Designing an antibody against a Flavobacterium histidine kinase

The starting design is an antibody Fv whose heavy chain (HC) and light chain (LC) sit together on a mostly helical face of a histidine kinase from Flavobacterium. Every structure and outcome here is computed, and none comes from a binding measurement.

Target: MTNLTIFYTDDDEDDLSFFEDAVESLPEKIQLKTYNGGDKLLVAIYNPPPTPHVVFLDLNMPGKNGFDVLTELRNSEKKDIPVIIFSTSNEPGIIEKCRLLGANLFITKPVLMKDIVKSIEHALRINWKEFVPDTKNFVYKS

Starting design: VH: QVQLQESGAEVMKPGASVKISCKATGYSILLHSMEWMKQRPGGGLEYIGEIDPFDGKTYYNEKFKGKATFTADTSSNTAYMQLSSLTSEDSAVYYCARSGYSFRYWGQGTTLTVSS VL: DIELTQSPATLSVTPGDSVSLSCRASQSIDGFLHWYQQKSHEPPRLLIKYAKTRESGIPSRFSGSGSGTDFTLSINSVETEDFGMYFCGQNSGLQRTFGGGTKLEIK

In silico complex, binder last:
């Protein structure tokens, strides 16, 4: 495999840039695609190539939010794409809703670059074909 | 399998109020907002607004503020729309639909007839 | 608000004909347009999402194209069950708007 492909969707340009910097610092050869809206992510997923190995998805977007993106994906022919929620939210009710809607992992956005890098490295080590989210393994803390 | 079942057709007098129900089966309404649309005979669809039963937040299209009121009962998995101060212009078919980037699941429609 | 204008209002055809229905947005909506079919006394049915992606179970004779402001729904070789109303719709933030519809009727 020459490239792992990550899609990341967030309406905050600073968060997009920060994540890009984190990916560039990794030794792995990663193709990163960023989208500043859920509609743009969905159009990209419906029009491969590329196809993401994993999607990082922010919840807090204006209009239709990350819950709506997750719902659409899980009701589509692309329902098996791994989705990581990458959000500043940490409320237990929000986390549980993401799990019930079919997200694979929940990561509270770290403040520091080193912790963002650790979060991406963790995601890259997961064998998504064998990973079954439950209440014990759903939340990653860096 | 997701289904949305609306309450039956209503014939009402001008000035009355009516409450239309939309019962969801196959999922919990805590997980998805419910949206409401109006369709007059031979006409297009108008968006009325939505309710998120998770936190009770509502949004109303400006045209329907003061006309429509949304509620939800999570214990019965049912969303409601109340229409007040009915006039003949409120005669239409009303649909609930599960929220999303597109509308995949719709109720069967509730026909409201306001006499005169 | 974003306005959607559909044309023609009515399209009379014979089964087997191929047809195109138009939807024009008042401002660019990229590819974020959806198409619905509505038969008499039924709720709308989602046909095409994001301008060109068929919903599961929709026959391949239905296809969509366009981006920006101009969108087309094409039906290749119309069948008798295809007669009815067709609406385009879009979601921009909290807004939802629908076109006025095109009635596809038998000639």
């Amino acid at each position: 495999m020459t490239n792992l492909t990550i899609f990341y969707t967030d309406d905050d340009e600073d968060d997009l840039s920060f994540f890009e910097d984190a990916v560039e610092s990794l030794p792995e050869k990663i193709q990163l695609k960023t989208y500043n809206g859920g509609d743009k992510l969905l159009v990209a997923i419906y029009n491969p190539p590329p196809t993401p190995h994993v999607v990082f998805l922010d919840l807090n977007m204006p209009g239709k939010n990350g819950f709506d993106v997750l719902t659409e994906l899980r009701n589509s022919e692309k329902k098996d794409i791994p989705v990581i929620i990458f959000s500043t939210s940490n409320e237990p009710g929000i986390i549980e809703k993401c799990r019930l809607l079919g997200a694979n992992l929940f990561i509270t956005k770290p403040v520091l670059m080193k912790d963002i890098v650790k979060s991406i490295e963790h995601a890259l080590r997961i064998n998504w074909k064998e990973f079954v989210p439950d209440t014990k393994n759903f939340v990653y803390k860096s | 399998q997701v289904q949305l079942q609306e309450s039956g057709a209503e014939v009402m007098k001008p000035g009355a109020s009516v409450k239309i129900s939309c019962k969801a089966t196959g999922y919990s309404i805590l997980l998805h907002s419910m949206e409401w649309m109006k369709q007059r005979p031979g006409g297009g669809l108008e968006y009325i607004g939505e309710i998120d039963p998770f936190d009770g937040k509502t949004y109303y299209n400006e045209k329907f503020k003061g006309k429509a009121t949304f509620t939800a009962d999570t214990s019965s998995n049912t969303a409601y729309m109340q229409l007040s101060s009915l006039t003949s212009e409120d005669s239409a078919v009303y649909y609930c639909a599960r929220s999303g980037y597109s509308f995949r699941y719709w109720g069967q429609g509730t026909t409201l007839t306001v006499s005169s | 608000d974003i306005e959607l204008t559909q044309s023609p209002a009515t399209l009379s055809v014979t089964p087997g004909d191929s047809v195109s229905l138009s939807c024009r947005a008042s401002q660019s909506i990229d590819g974020f347009l959806h198409w619905y079919q509505q038969k008499s006394h039924e709720p709308p049915r989602l046909l095409i999402k994001y301008a060109k992606t068929r919903e599961s179970g929709i026959p391949s004779r239905f296809s969509g194209s366009g981006s920006g402001t101009d969108f087309t729904l094409s039906i290749n070789s119309v069948e008798t069950e295809d007669f009815g109303m067709y609406f385009c719709g879009q979601n921009s933030g909290l807004q939802r708007t629908f076109g006025g519809g095109t009635k596809l009727e038998i000639k």

Residues are numbered sequentially along each chain, and those without HC or LC belong to the target. HC CDR3 lies between the helices carrying Asp39 and Asp68, beside Lys64, which pairs with HC Glu35. HC CDR1 and CDR2 reach the helix around Lys97, while the LC covers Asp39 through Asn47.

The first round puts asparagine in place of HC Tyr101, a CDR3 residue that packs against Gly38, Asp39, Leu42, Lys64, Asp68 and Val69 and hydrogen-bonds to the Lys64 backbone. What is the verdict on binding? Unfavorable: predicted binding is far weaker. No reliable pose emerges, probably because a small amide cannot fill the ring's space.

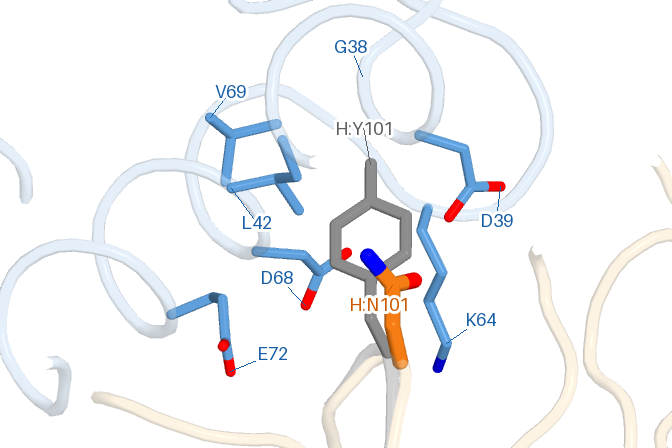
Asparagine in place of HC Tyr101, overlaid on the earlier pose near Leu42, Lys64 and Val69, with the old side chain gray, the new one orange and target residues blue. Dashes in these pictures mark polar contacts in a single prediction; only those that persist from model to model count as bonds in the text.

Next comes glycine in place of HC His32, which rests against Thr71 from CDR1. Is this likely to harm binding? Yes, it is predicted to be very harmful. The binder's placement becomes uncertain; glycine removes the contacting side chain and may also loosen the loop.

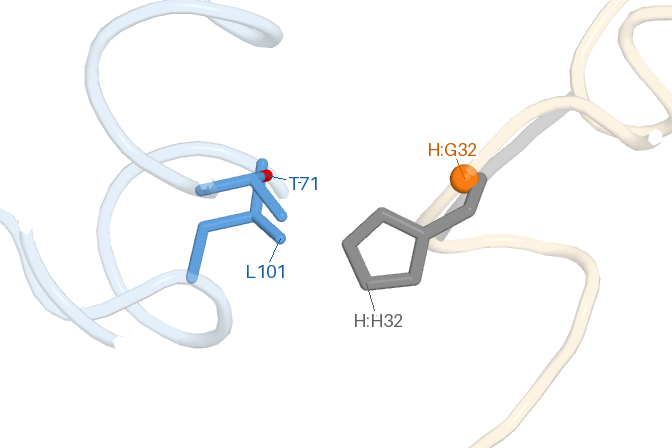
Glycine in place of HC His32, with Thr71 and Leu101.

Its neighbor HC Leu31 packs against Leu100 and Leu101. Would glutamine in its place compromise the binder's hold? Yes, the modelled hold weakens greatly. There is no dependable pose, and a polar amide presumably lacks leucine's fit against this greasy patch.

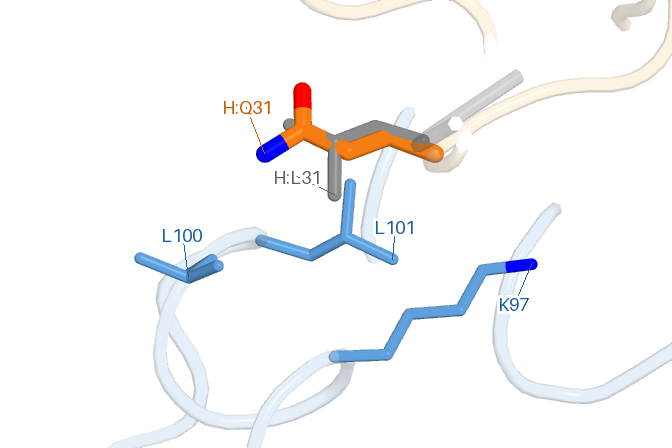
Glutamine in place of HC Leu31, overlaid on the earlier pose beside Lys97, Leu100 and Leu101.

In CDR3 of the other chain, LC Asn91 only grazes Asp39 and Lys64. How does aspartate in its place fare? Poorly, with much weaker binding predicted. The complex no longer settles convincingly. Although an acid might suit Lys64, repulsion from Asp39 or the cost of burying a charge may outweigh that.

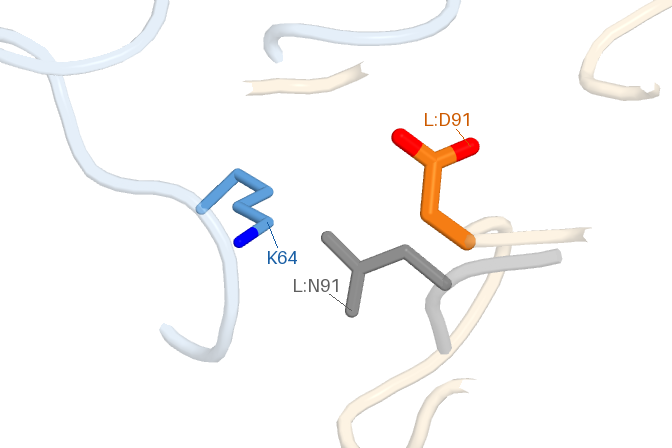
Aspartate in place of LC Asn91, with Lys64.

The following round combines methionine in place of HC Leu30, in CDR1, with phenylalanine in place of HC Asp52, in CDR2. Both original residues just brush Lys97. Is the pair likely to hurt? Yes, the predicted loss is large. No trustworthy pose remains. Crowding or altered loop shape could be responsible, but neither substitution can be blamed alone.

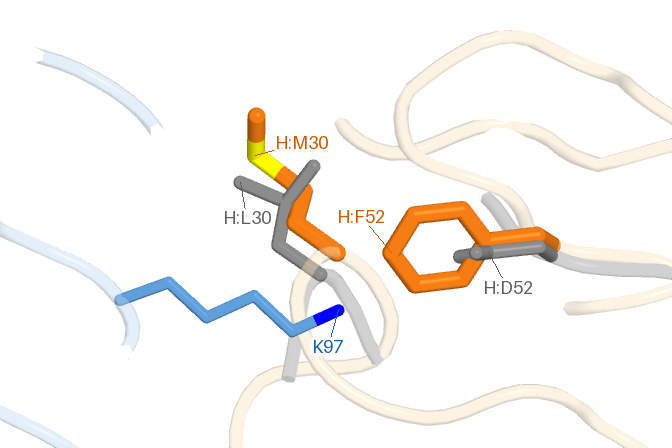
Methionine in place of HC Leu30 and phenylalanine in place of HC Asp52, overlaid on the earlier pose near Lys97.

LC Asp30, in CDR1, has no lasting contact with the target. Would glutamate in its place weaken the hold? Unlikely; the hold is predicted to tighten, and this becomes the running best. LC Glu30 just reaches Lys40. The longer side chain may bring its negative charge nearer the lysine, though so light a contact is only a partial explanation.

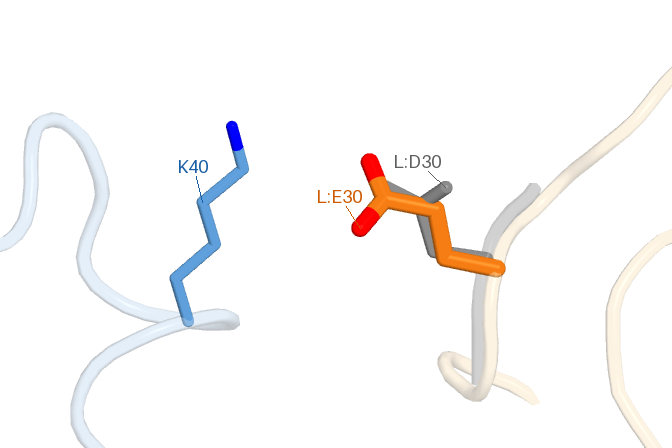
Glutamate in place of LC Asp30, with Lys40.

With LC Glu30 carried forward, a round tries alanine in place of HC Glu35, the salt-bridge partner of Lys64, and serine in place of HC Tyr101, the ring lying over Leu42 and Val69. What is the verdict? Far weaker predicted binding. The pose is unresolved. Losing either the charge pair or the ring could account for it, and this round cannot separate them.

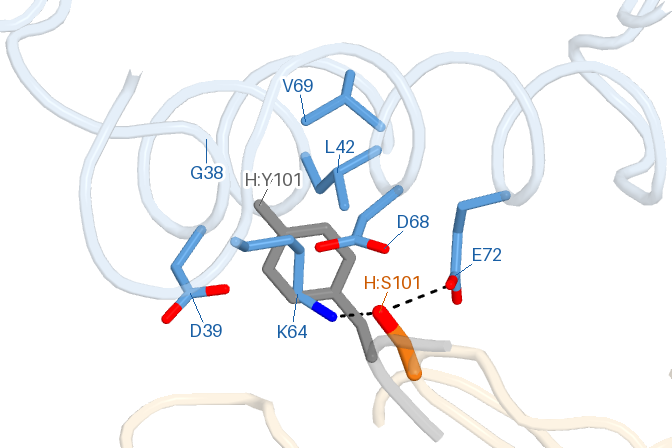
Serine in place of HC Tyr101, with surroundings including Leu42, Lys64 and Val69.

HC Gly100, in CDR3, makes only glancing contact with Lys64. Is tyrosine in its place likely to be harmful? Yes, severely so in the prediction. No credible pose is found. There may be no room for a ring here, or the loop may need a backbone shape that glycine adopts easily.

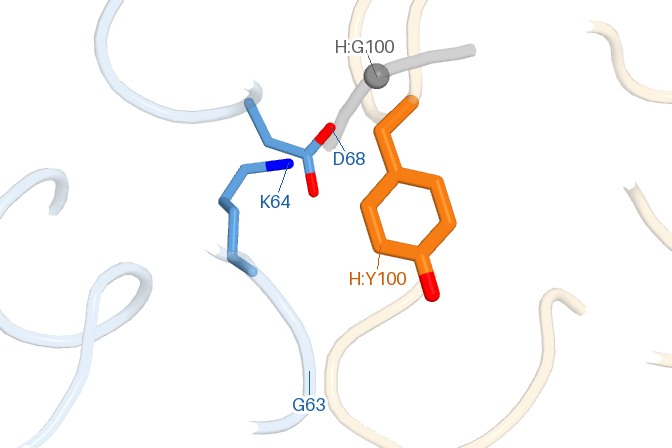
Tyrosine in place of HC Gly100, with Gly63, Lys64 and Asp68.

In the running best, HC Leu31 touches Lys97 as well as Leu100 and Leu101. Would isoleucine in its place compromise the hold? Yes, the computed hold is much poorer. Yet HC Ile31 still packs against both leucines and makes a backbone hydrogen bond to Lys97, so the contacts do not explain the drop. Leucine's exact shape may matter as much as its greasiness.

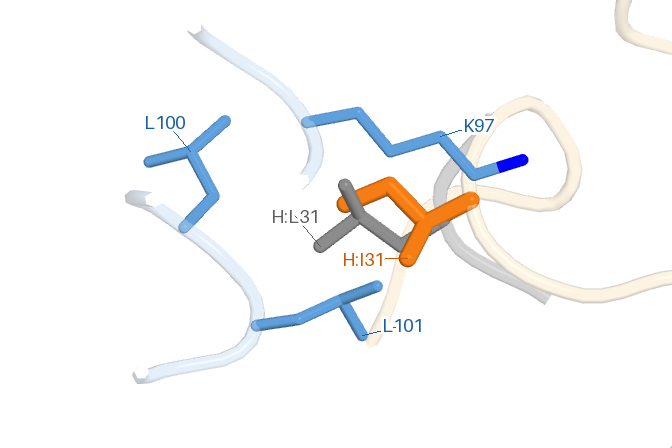
Isoleucine in place of HC Leu31, with Lys97, Leu100 and Leu101.

Another round puts histidine in place of HC Phe54, which lies against Gly93, Ile94 and Lys97, and arginine in place of LC Phe32, which covers Asp39, Lys40 and Val43. How does binding respond? It is predicted to fall sharply. The binder has no well-defined position. Both substitutions trade a nonpolar ring for something more polar, and arginine may repel Lys40, but their shares of the loss are unknown.

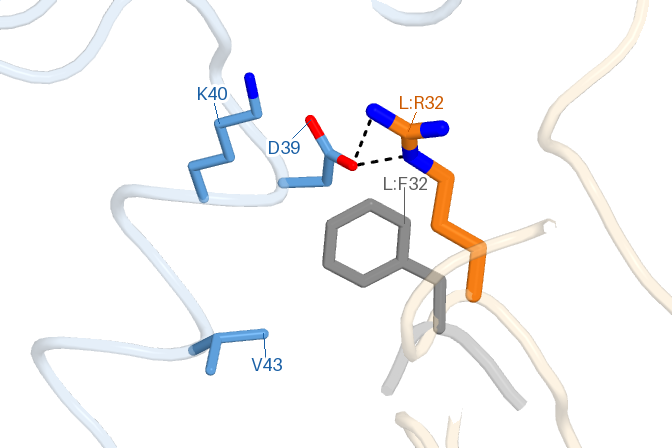
Arginine in place of LC Phe32, with Asp39, Lys40 and Val43.

HC Asp55, in CDR2, makes no consistent target contact. Is tyrosine in its place likely to do harm? No, it is predicted to help, and it joins the running best. HC Tyr55 packs against Phe67, and HC Leu30 gains a backbone hydrogen bond to Lys97. The ring probably extends the interface onto nonpolar surface that aspartate left unused.

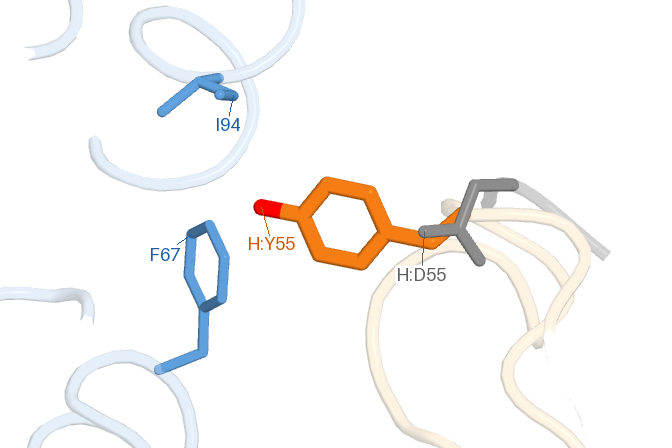
Tyrosine in place of HC Asp55, with Phe67 and Ile94.

Now come phenylalanine in place of HC Tyr101, with its broad packing and hydrogen bond to the Lys64 backbone, and threonine in place of HC Ser102, which skims Glu72. Would these loosen the hold? Unlikely; the modelled hold strengthens, and both enter the running best. HC Phe101 keeps the same packing partners without the hydrogen bond, while HC Thr102 still only skims Glu72. The ring thus appears to matter more than its hydroxyl, though the gain cannot be assigned to either substitution.

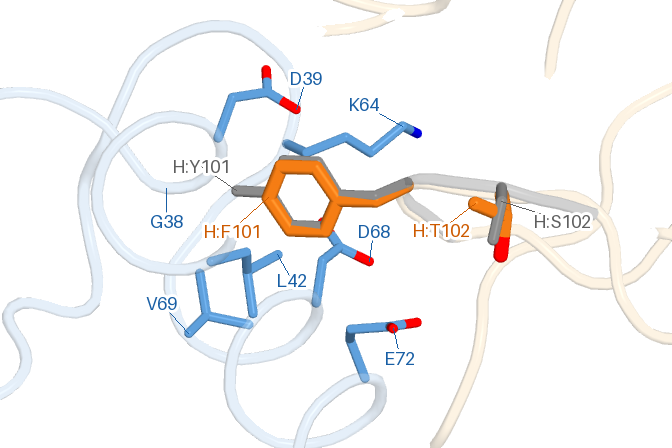
Phenylalanine in place of HC Tyr101 and threonine in place of HC Ser102, with surroundings including Leu42, Lys64, Val69 and Glu72.

LC Leu94, in CDR3, lightly touches Gly63. What is the verdict on lysine in its place? Unfavorable: predicted binding is weaker. LC Lys94 finds no stable partner. It gives up a small contact and adds positive charge near the loop carrying Lys64, either of which may contribute.

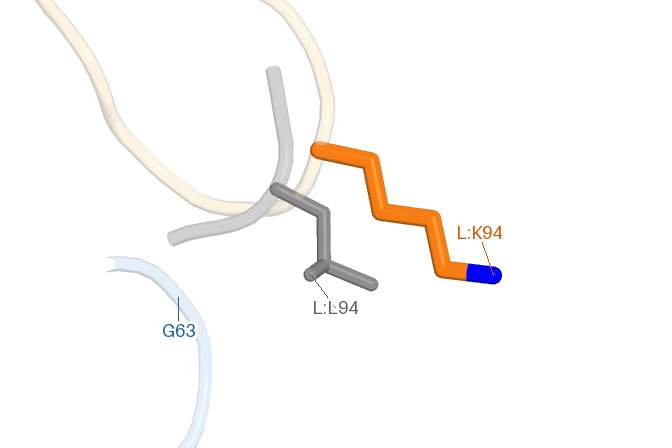
Lysine in place of LC Leu94, with Gly63.

Is lysine in place of HC Leu31, which still packs against Lys97, Leu100 and Leu101, likely to be harmful? Yes, a large loss is predicted. No convincing pose survives. A positive charge seems ill suited to two leucines and another lysine, and like glutamine and isoleucine, lysine lacks leucine's shape.

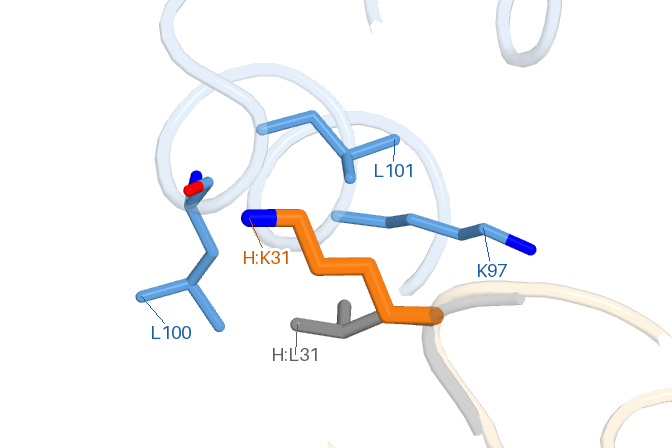
Lysine in place of HC Leu31, overlaid on the earlier pose beside Lys97, Leu100 and Leu101.

The best design overall carries LC Glu30, HC Tyr55, HC Phe101 and HC Thr102. It has a confidently modelled interface and is predicted to bind far better than the start.

Final design: VH: QVQLQESGAEVMKPGASVKISCKATGYSILLHSMEWMKQRPGGGLEYIGEIDPFYGKTYYNEKFKGKATFTADTSSNTAYMQLSSLTSEDSAVYYCARSGFTFRYWGQGTTLTVSS VL: DIELTQSPATLSVTPGDSVSLSCRASQSIEGFLHWYQQKSHEPPRLLIKYAKTRESGIPSRFSGSGSGTDFTLSINSVETEDFGMYFCGQNSGLQRTFGGGTKLEIK

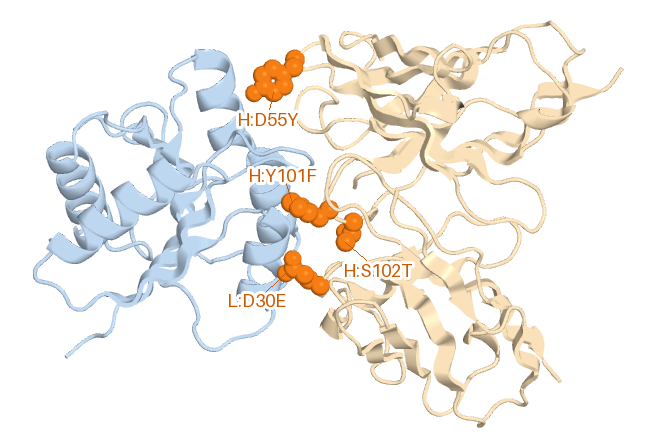
The final complex, with the target pale blue, the binder pale orange and side chains that differ from the start as orange spheres.

For this target, the predictions favor an aromatic ring at HC 101 against Leu42 and Val69, leucine specifically at HC 31 against Leu100 and Leu101, and tyrosine at HC 55 against Phe67. They also favor keeping HC His32 and HC Gly100, and placing glutamate at LC 30 near Lys40.

Other contacts in the final model were not tested individually. HC Phe54, LC Phe32 and LC Tyr50 lay rings on the helices, HC Glu35 and HC Glu50 pair with Lys64, and HC Arg104 and LC Lys49 pair with Glu72. The predictions argue against small polar residues at HC 101, tyrosine's bulk at HC 100, and new charges at HC 31, LC 91 or LC 94. Both single substitutions predicted to help are at positions that previously had no steady contact with the target.